Q: How can a binder grip a helical surface where greasy side chains lie among many lysines? The target is an OmpH family outer membrane protein from Flavobacteriales, possibly one domain of it, and the binder is a nanobody.

Target: MKKTIMAVVLMATLGSISAQEVSESVKQVVDHKMAKWEKTLEFSDTQKEQVREVLTKYVTLIEKEQKSMAKDRTNAKEIDAAVAAYKENMKKEAEALLSDDQREKMNAALKASKKQIDVKE

Starting nanobody: QVQLVESGGGLVRPGGSLRLSCAASGSIFYFDSFGWYRQAPGKQRELVARITLFGSTDYADSVKGRFTISRDNAKNAVYLQMNSLKPEDTAVYYCNAEEDLLDSEHYWGQGTQVTVSS

In silico complex, binder last:
């Protein structure tokens, strides 16, 4: 009974994506991306849920497109463009959920990562 | 931090074949894509082949039909099978992993030399 209520709420918070449509591969990719952000940021429980929803939405769309192209390359250019747009929208929507302070911390971490790469070369 | 190590480069005659391997330390299963890039002397580094997390592939026009990229998630490895090699394929080949979150982040191996000479 209570587990069913939680599943309904989860479906409502995932927008167009139901819980039974999220593949294990998508869940694992989302977990990885969440863990990478959480190394730098302290998310509230609400932010964790919201960011996970955004990532799950777009990674699911990307999975669909990439699996389609692996089977049939007829529309490869359109699929590449769609994936690029999903990645851009995923970035924009996820960034919109961050505070200014969190965005500053994330940008600093990204800049530090690029500096480390440059030094090694 | 992911470390990528290329192997399988060398000297080969035109028409020959080589198989490049890229082994990764740590879990690479969840990165957005892996690929092979190459850089010939005096030229910019260019994409040769890419394989995405969910299995789609992309190739430079100059290598289509001759090169095949594949991945083995269980071995944390990516491969480039290079057939019908030409002198124009001579370059340093780099393994690459890409993570797209806020911005594109690339992780690079040290490179392996491929020389195609008659």
């Amino acid at each position: 009974m209570k587990k069913t209520i939680m599943a309904v709420v989860l479906m409502a918070t995932l927008g167009s994506i139901s819980a039974q449509e999220v593949s294990e591969s998508v869940k694992q990719v989302v977990d990885h991306k969440m863990a990478k952000w959480e190394k730098t940021l302290e998310f509230s429980d609400t932010q964790k849920e919201q960011v996970r929803e955004v990532l799950t939405k777009y990674v699911t769309l990307i999975e669909k497109e990439q699996k389609s192209m692996a089977k049939d390359r007829t529309n490869a250019k359109e699929i590449d463009a769609a994936v690029a747009a999903y990645k851009e929208n995923m970035k924009k929507e996820a960034e919109a959920l961050l505070s200014d302070d969190q965005r500053e911390k994330m940008n600093a971490a990204l800049k530090a990562s690029k500096k480390q790469i440059d030094v090694k070369e | 931090q992911v470390q990528l190590v290329e192997s399988g480069g060398g000297l080969v005659r035109p028409g020959g074949s080589l198989r490049l391997s890229c082994a990764a330390s740590g879990s690479i299963f969840y990165f957005d894509s892996f690929g092979w890039y190459r850089q010939a002397p005096g030229k910019q580094r260019e994409l040769v082949a890419r394989i995405t997390l969910f299995g789609s592939t992309d190739y430079a026009d100059s290598v289509k039909g001759r090169f095949t990229i594949s991945r083995d998630n269980a071995k944390n490895a990516v491969y480039l099978q290079m057939n019908s090699l030409k002198p124009e394929d001579t370059a340093v080949y780099y393994c690459n992993a890409e993570e797209d979150l806020l911005d594109s982040e690339h992780y690079w191996g040290q490179g392996t030399q491929v020389t195609v000479s008659s």

A: It must cover the greasy patches while accommodating the charges. All structures and outcomes here are computed, not measured. Numbering runs sequentially along each chain, without an antibody scheme. Changed residues are the binder's, and the residues they touch are the target's.

Q: Trial 1 makes Y30->F and F31->I in CDR1. Y30 rests on Q28 and H32, while F31 has no steady partner. What happens?

A: The pair underperforms the start in silico. The pose shifts, F30 keeps only H32, and I31 finds no partner. The tyrosine hydroxyl may help seat the loop, though either change could be responsible.

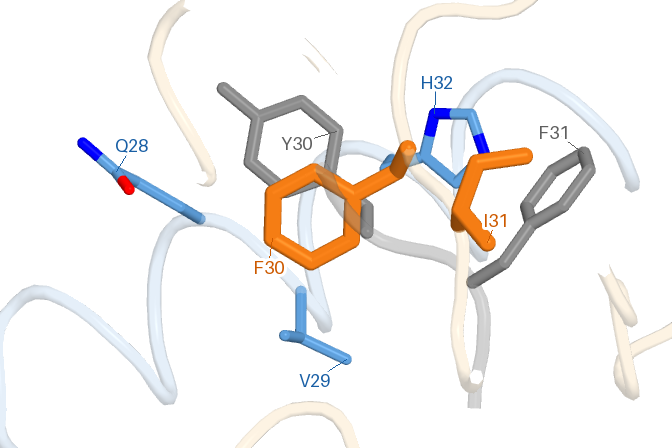
Y30->F and F31->I near target Q28, V29 and H32, with old side chains gray, new ones orange and target residues blue. Dashes in these pictures mark polar contacts in a single prediction; the text follows the consensus of the predictions, so the two can differ.

Q: Trial 2 combines L53->I in CDR2, where leucine touches V29, with L102->F in CDR3, where it meets W37, E95 and M106.

A: This is predicted to bind more tightly and becomes the running best. I53 only grazes V29 and Q66, F102 keeps the leucine's partners, and binder F54 gains S25 and V29. The ring plausibly fills its site better, but neither change is isolated.

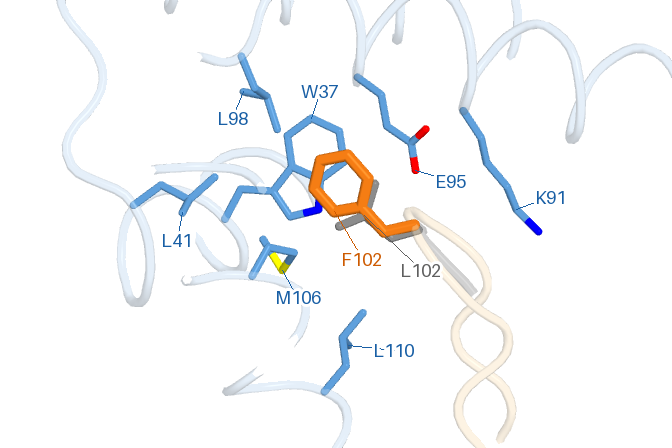
L102->F among target W37, E95 and M106.

Q: Trial 3 makes F31->G and F54->S. F31 now touches H32, and F54, in CDR2, lies against S25, V29, V59, I62, E63 and Q66.

A: The calculation strongly disfavors it and yields no reliable pose. Serine probably cannot cover that largely greasy patch, and glycine may also loosen CDR1.

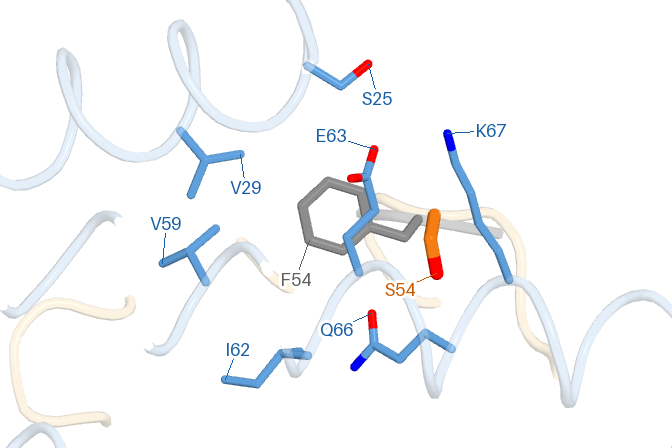
F54->S, overlaid on the earlier pose, near target V29, V59 and I62.

Q: What of trial 4, G55->W and Y107->I? G55 skims A70, and Y107, in CDR3, leans on I117.

A: It is expected to reduce affinity greatly. W55 still only skims A70, I107 loses I117, and binder Y30 and F54 both leave V29. The added bulk may disturb CDR2 while gaining no packing.

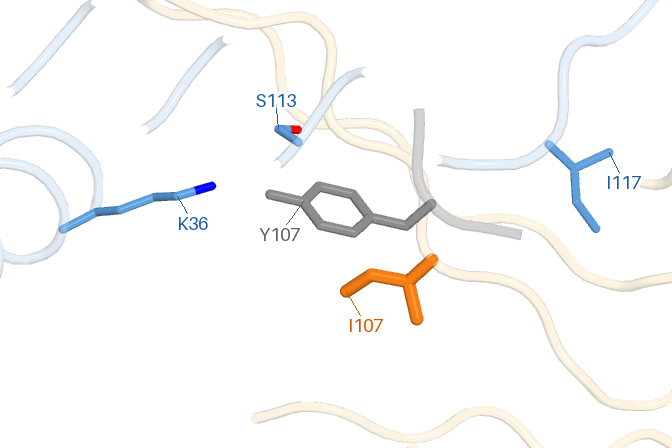
Y107->I near target K36, S113 and I117.

Q: Trial 5 brings T57->Q and L101->D. The T57 backbone hydrogen-bonds to R73, and L101 sits against K33 and W37.

A: Weaker binding is predicted. Q57 keeps the backbone bond, while D101 trades its packing for a salt bridge with K36. An exposed ion pair may be poor compensation for uncovering a tryptophan.

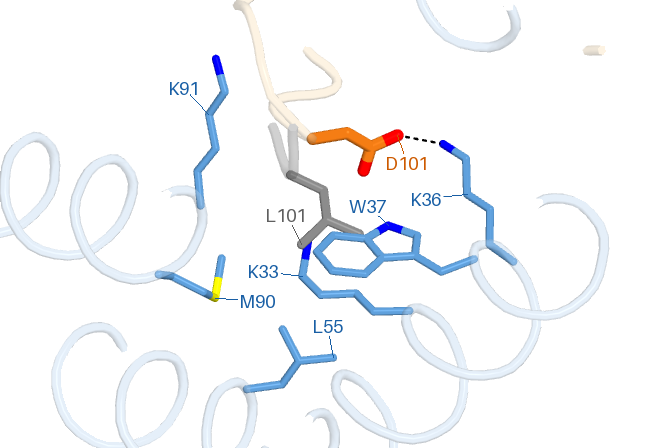
L101->D near target K33, K36 and W37.

Q: Trial 6 has S56->P and E105->T. S56 touches Q66 and M69, while E105 pairs with K36 and rests on L110.

A: Both are predicted to be tolerated together, with no gain, so the running best stays. P56 keeps the serine's contacts and T105 has no steady ones. Binder E99 picks up K36, perhaps compensating.

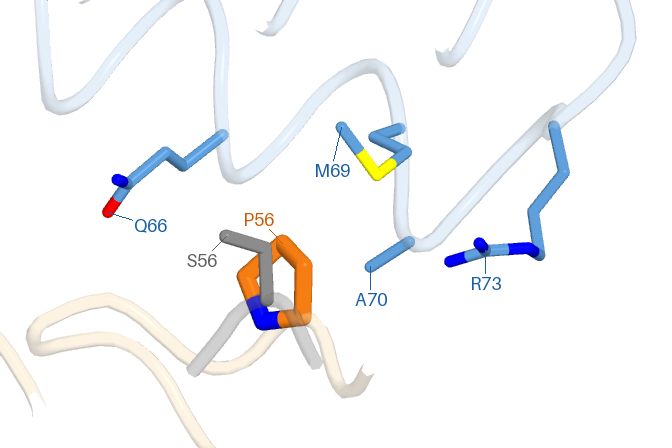
S56->P beside target Q66 and M69.

Q: Trial 7 makes S27->H and Y30->T. S27 brushes H32, and Y30 covers Q28, V29 and H32.

A: It underperforms by a wide margin in silico. H27 has no steady partner and T30 retains only H32. The pose shifts, and CDR2 loses M69 and R73, suggesting that CDR1 helps orient the whole nanobody.

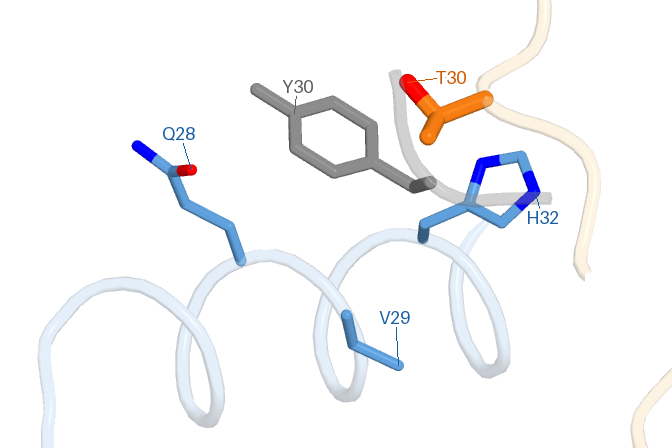
Y30->T near target Q28, V29 and H32.

Q: Trial 8 changes the same S27 and the K36-paired E105, with S27->D and E105->V.

A: Predicted binding is about level, and neither is kept. D27 makes a backbone hydrogen bond with H32, and V105 grazes L110 and S113. Binder E99 again takes K36, so the charge at 105 seems dispensable.

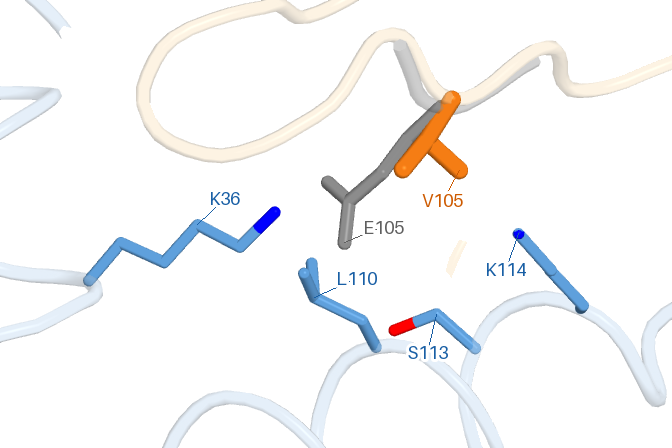
E105->V near target K36, L110 and S113.

Q: Trial 9 makes T52->A and F102->W. T52 packs against and hydrogen-bonds to Q66, and F102 meets W37, E95 and M106.

A: The calculation favors this pair, which joins I53 in the new running best. A52 still touches Q66, without the bond. W102 adds L41, A94, L98 and a backbone hydrogen bond with K91. The larger ring likely fills this hydrophobic site more fully, though alanine may contribute.

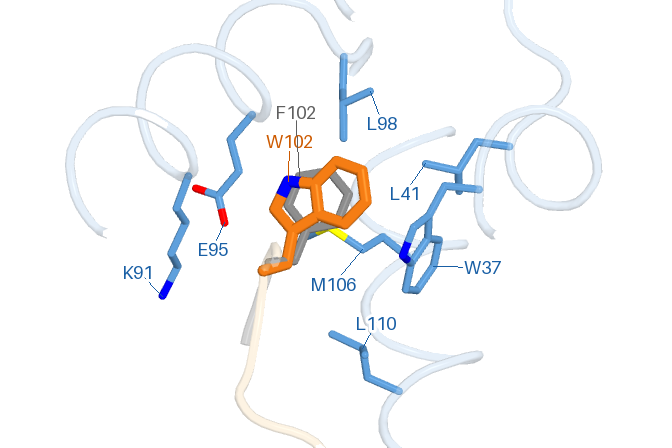
F102->W among target W37, L41, L98 and M106.

Q: Trial 10 pairs Y30->T with H106->Y. Y30 lies on Q28 and H32, and H106 brushes I117.

A: This is predicted to be damaging. T30 hardly reaches H32, and Y106 has no steady contact. Threonine is probably too short to replace the ring.

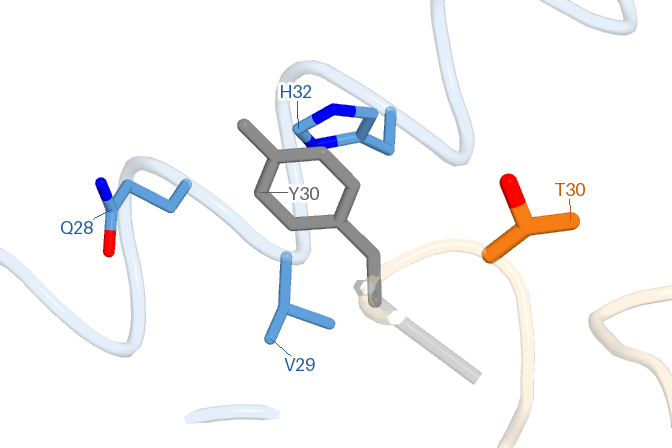
Y30->T beside target Q28 and H32.

Q: Trial 11 makes E99->D and W102->F. E99 grazes H32 and K36, and W102 occupies its site between W37 and L98.

A: Affinity is expected to fall. D99 forms a salt bridge with K36, while F102 keeps most partners and the backbone bond but loses L41 and A94. That fits a preference for the larger ring, although the change at 99 clouds the comparison.

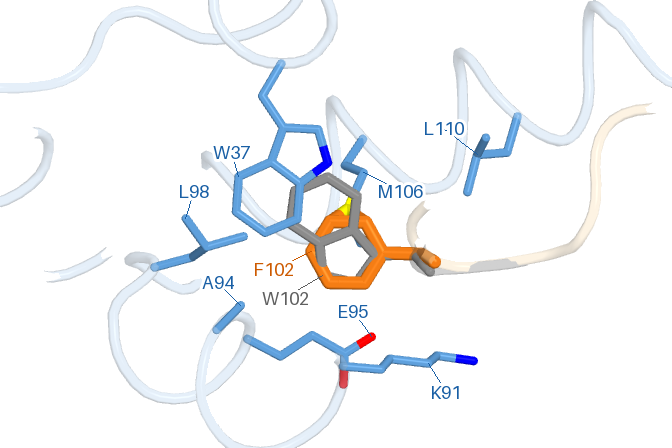
W102->F near target W37, A94 and L98.

Q: Trial 12 tries L101->Q and S104->T. L101 now touches W37 and M90, and S104 has no steady partner.

A: The calculation disfavors it. Q101 touches K36 and hydrogen-bonds to W37 but loses M90, while T104 stays free. As with aspartate, a polar group seems ill suited to this greasy spot.

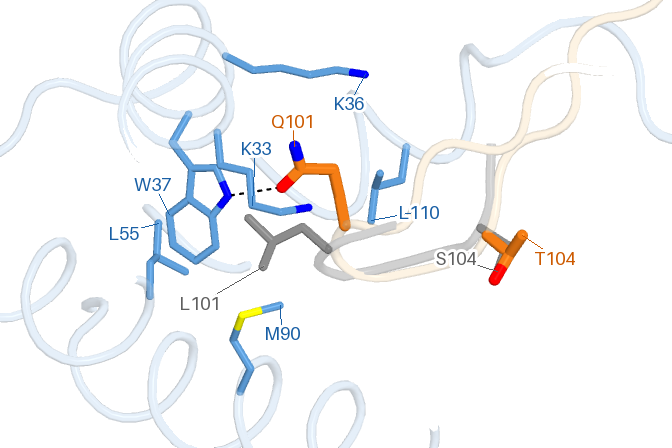
L101->Q and S104->T, with target K36, W37 and M90.

Q: Trial 13 makes Y30->H and F54->I. Y30 lies on Q28 and H32, and F54 spans the V59 and I62 patch, its backbone bonded to Q66.

A: It is predicted to be severely damaging, and no dependable pose emerges. Hydrophobicity alone may not suffice at 54, where a flat ring covers more surface, but H30 could share the blame.

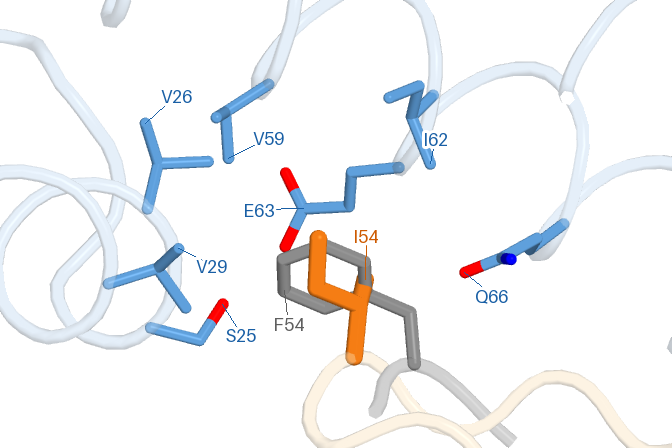
F54->I near target V29, V59 and I62.

Q: In trial 14, the changes are D58->N and D103->I. D58 grazes R73, while D103 rests on L110 and pairs with K114.

A: Computed binding is essentially unchanged, so the running best stands. N58 has no steady contact, and I103 touches W37, A109 and L110. New packing may offset the lost salt bridge.

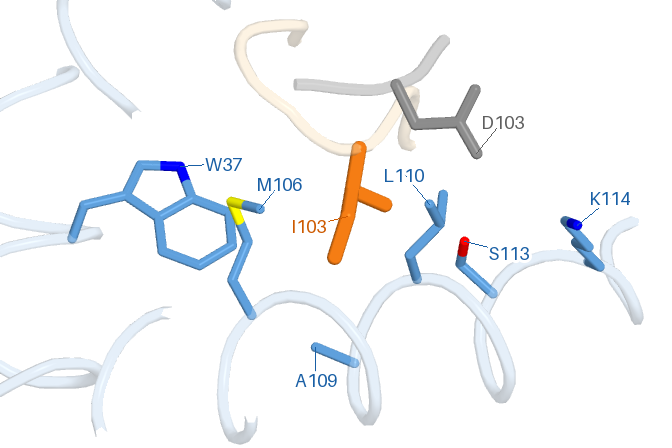
D103->I near target W37, A109, L110 and K114.

Q: Trial 15 uses Y30->S and T57->V, replacing the ring on Q28 and H32 and the residue whose backbone binds R73.

A: The design is predicted to bind more weakly. S30 keeps only H32, and V57 loses R73. Valine has the same backbone groups, so a subtle loop movement may be involved.

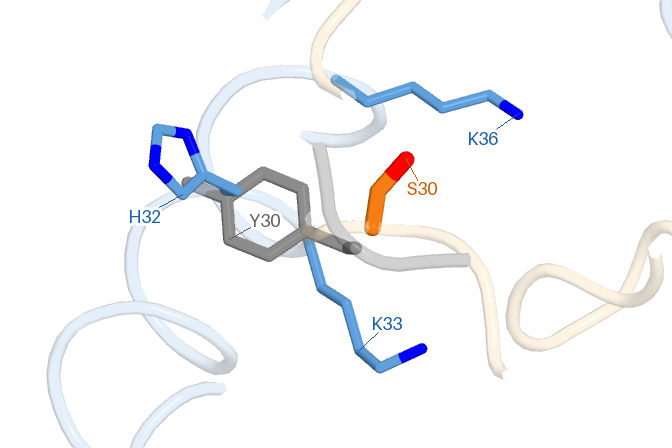
Y30->S near target H32, K33 and K36, with the old binder overlaid on the new pose.

Q: Trial 16 makes G55->M and D100->K. G55 skims Q66 and A70, and D100 forms a salt bridge with K87.

A: A large loss of affinity is expected. M55 only skims A70, and K100 hardly touches K33 and K87. Placing a positive charge near these lysines probably replaces attraction with repulsion.

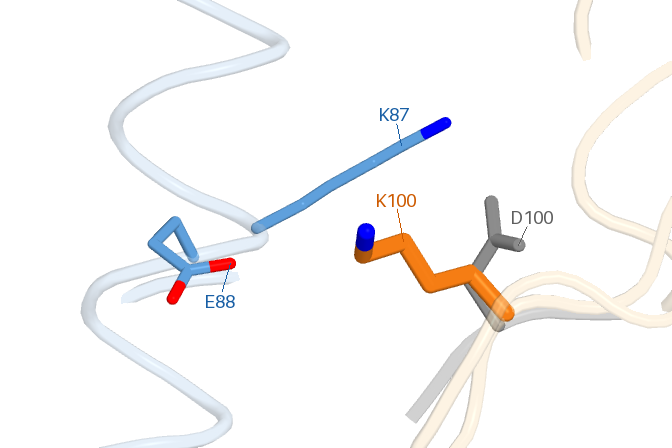
D100->K near target K87 and E88.

Q: Trial 17 combines I53->W, where isoleucine touches V29, with D100->L at the K87 bridge.

A: It falls far behind in silico. W53 reaches V29, K33, V59 and I62, but binder F54 loses V29 and binder L101 loses M90. L100 touches K87 without the bridge and bonds to K33 through backbone. Crowding and the lost charge may outweigh the added contacts.

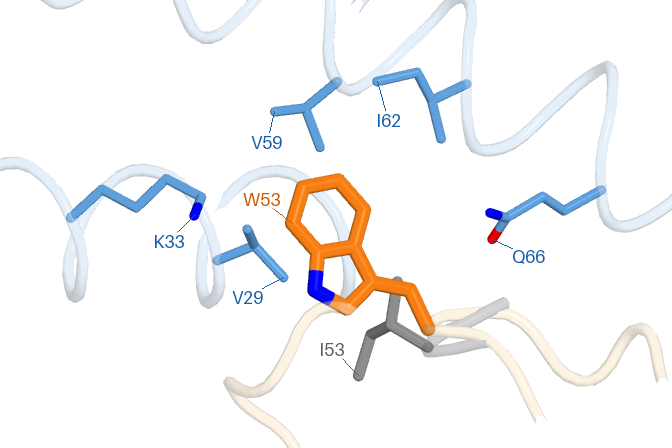
I53->W among target V29, K33, V59 and I62.

Q: Trial 18 makes G55->R and E99->V. G55 skims Q66 and A70, and E99 grazes H32 and K36.

A: This is disfavored by the calculation. The pose shifts, V99 has no steady partner, and R55 sits near the like-charged R73. Repulsion may add to a general difficulty with bulk at 55.

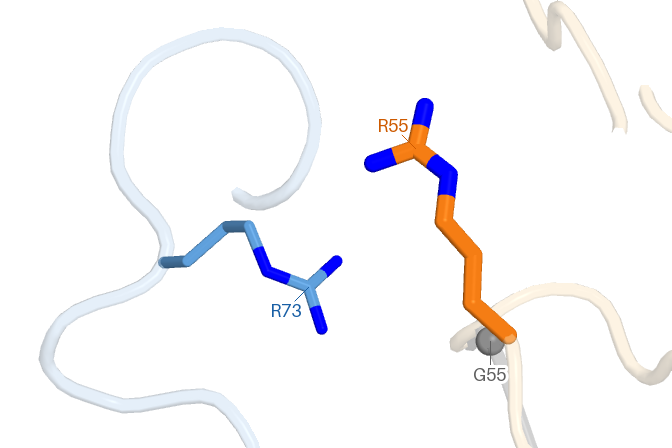
G55->R near target R73, with the old binder overlaid on the new pose.

Q: Trial 19 makes S56->T and T57->E. S56 touches Q66 and M69, and the T57 backbone binds R73.

A: It is expected to reduce affinity. T56 hydrogen-bonds to the Q66 backbone but gives up its packing, E57 keeps the R73 bond, and binder A52 loses Q66. CDR2 may sit less snugly.

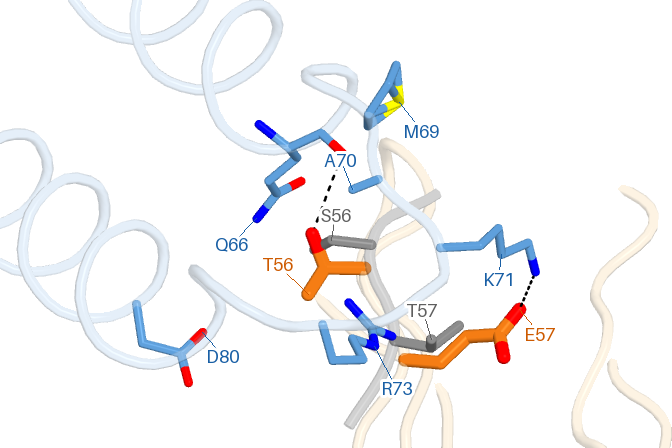
S56->T and T57->E near target Q66, M69 and R73.

Q: Which design is best overall?

A: The one from trial 9, carrying T52->A, L53->I and L102->W. It is predicted to bind far more tightly than the start, with moderate confidence in the modelled interface.

Its sequence: QVQLVESGGGLVRPGGSLRLSCAASGSIFYFDSFGWYRQAPGKQRELVARIAIFGSTDYADSVKGRFTISRDNAKNAVYLQMNSLKPEDTAVYYCNAEEDLWDSEHYWGQGTQVTVSS

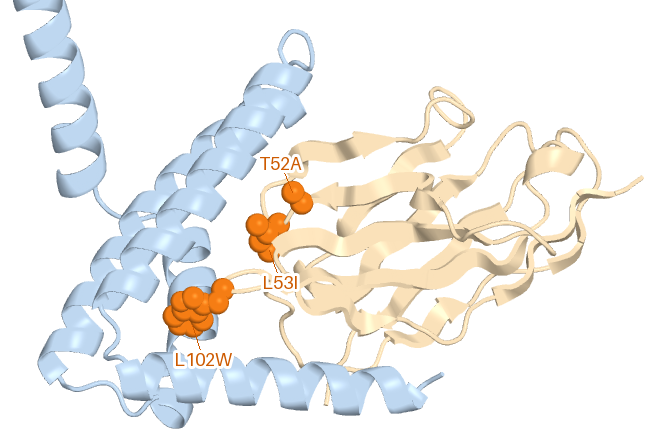
The final complex, with the target pale blue, the binder pale orange and side chains that differ from the start as orange spheres.

Q: What does this target want from a binder?

A: The predictions favor aromatic anchors: binder W102 among target W37, L41, L98 and M106, binder F54 across target V29, V59 and I62, and binder Y30 on target Q28 and H32. They also favor a greasy L101 against target W37 and M90, and an acidic D100 facing target K87. The binder's salt bridges at 103 and 105 look replaceable.

Since every trial pairs changes, these preferences are inferences. The predictions argue against shrinking the anchors, polar groups at 101, tryptophan at 53, bulk in place of G55, replacing T57, and positive charges facing target K87 or R73.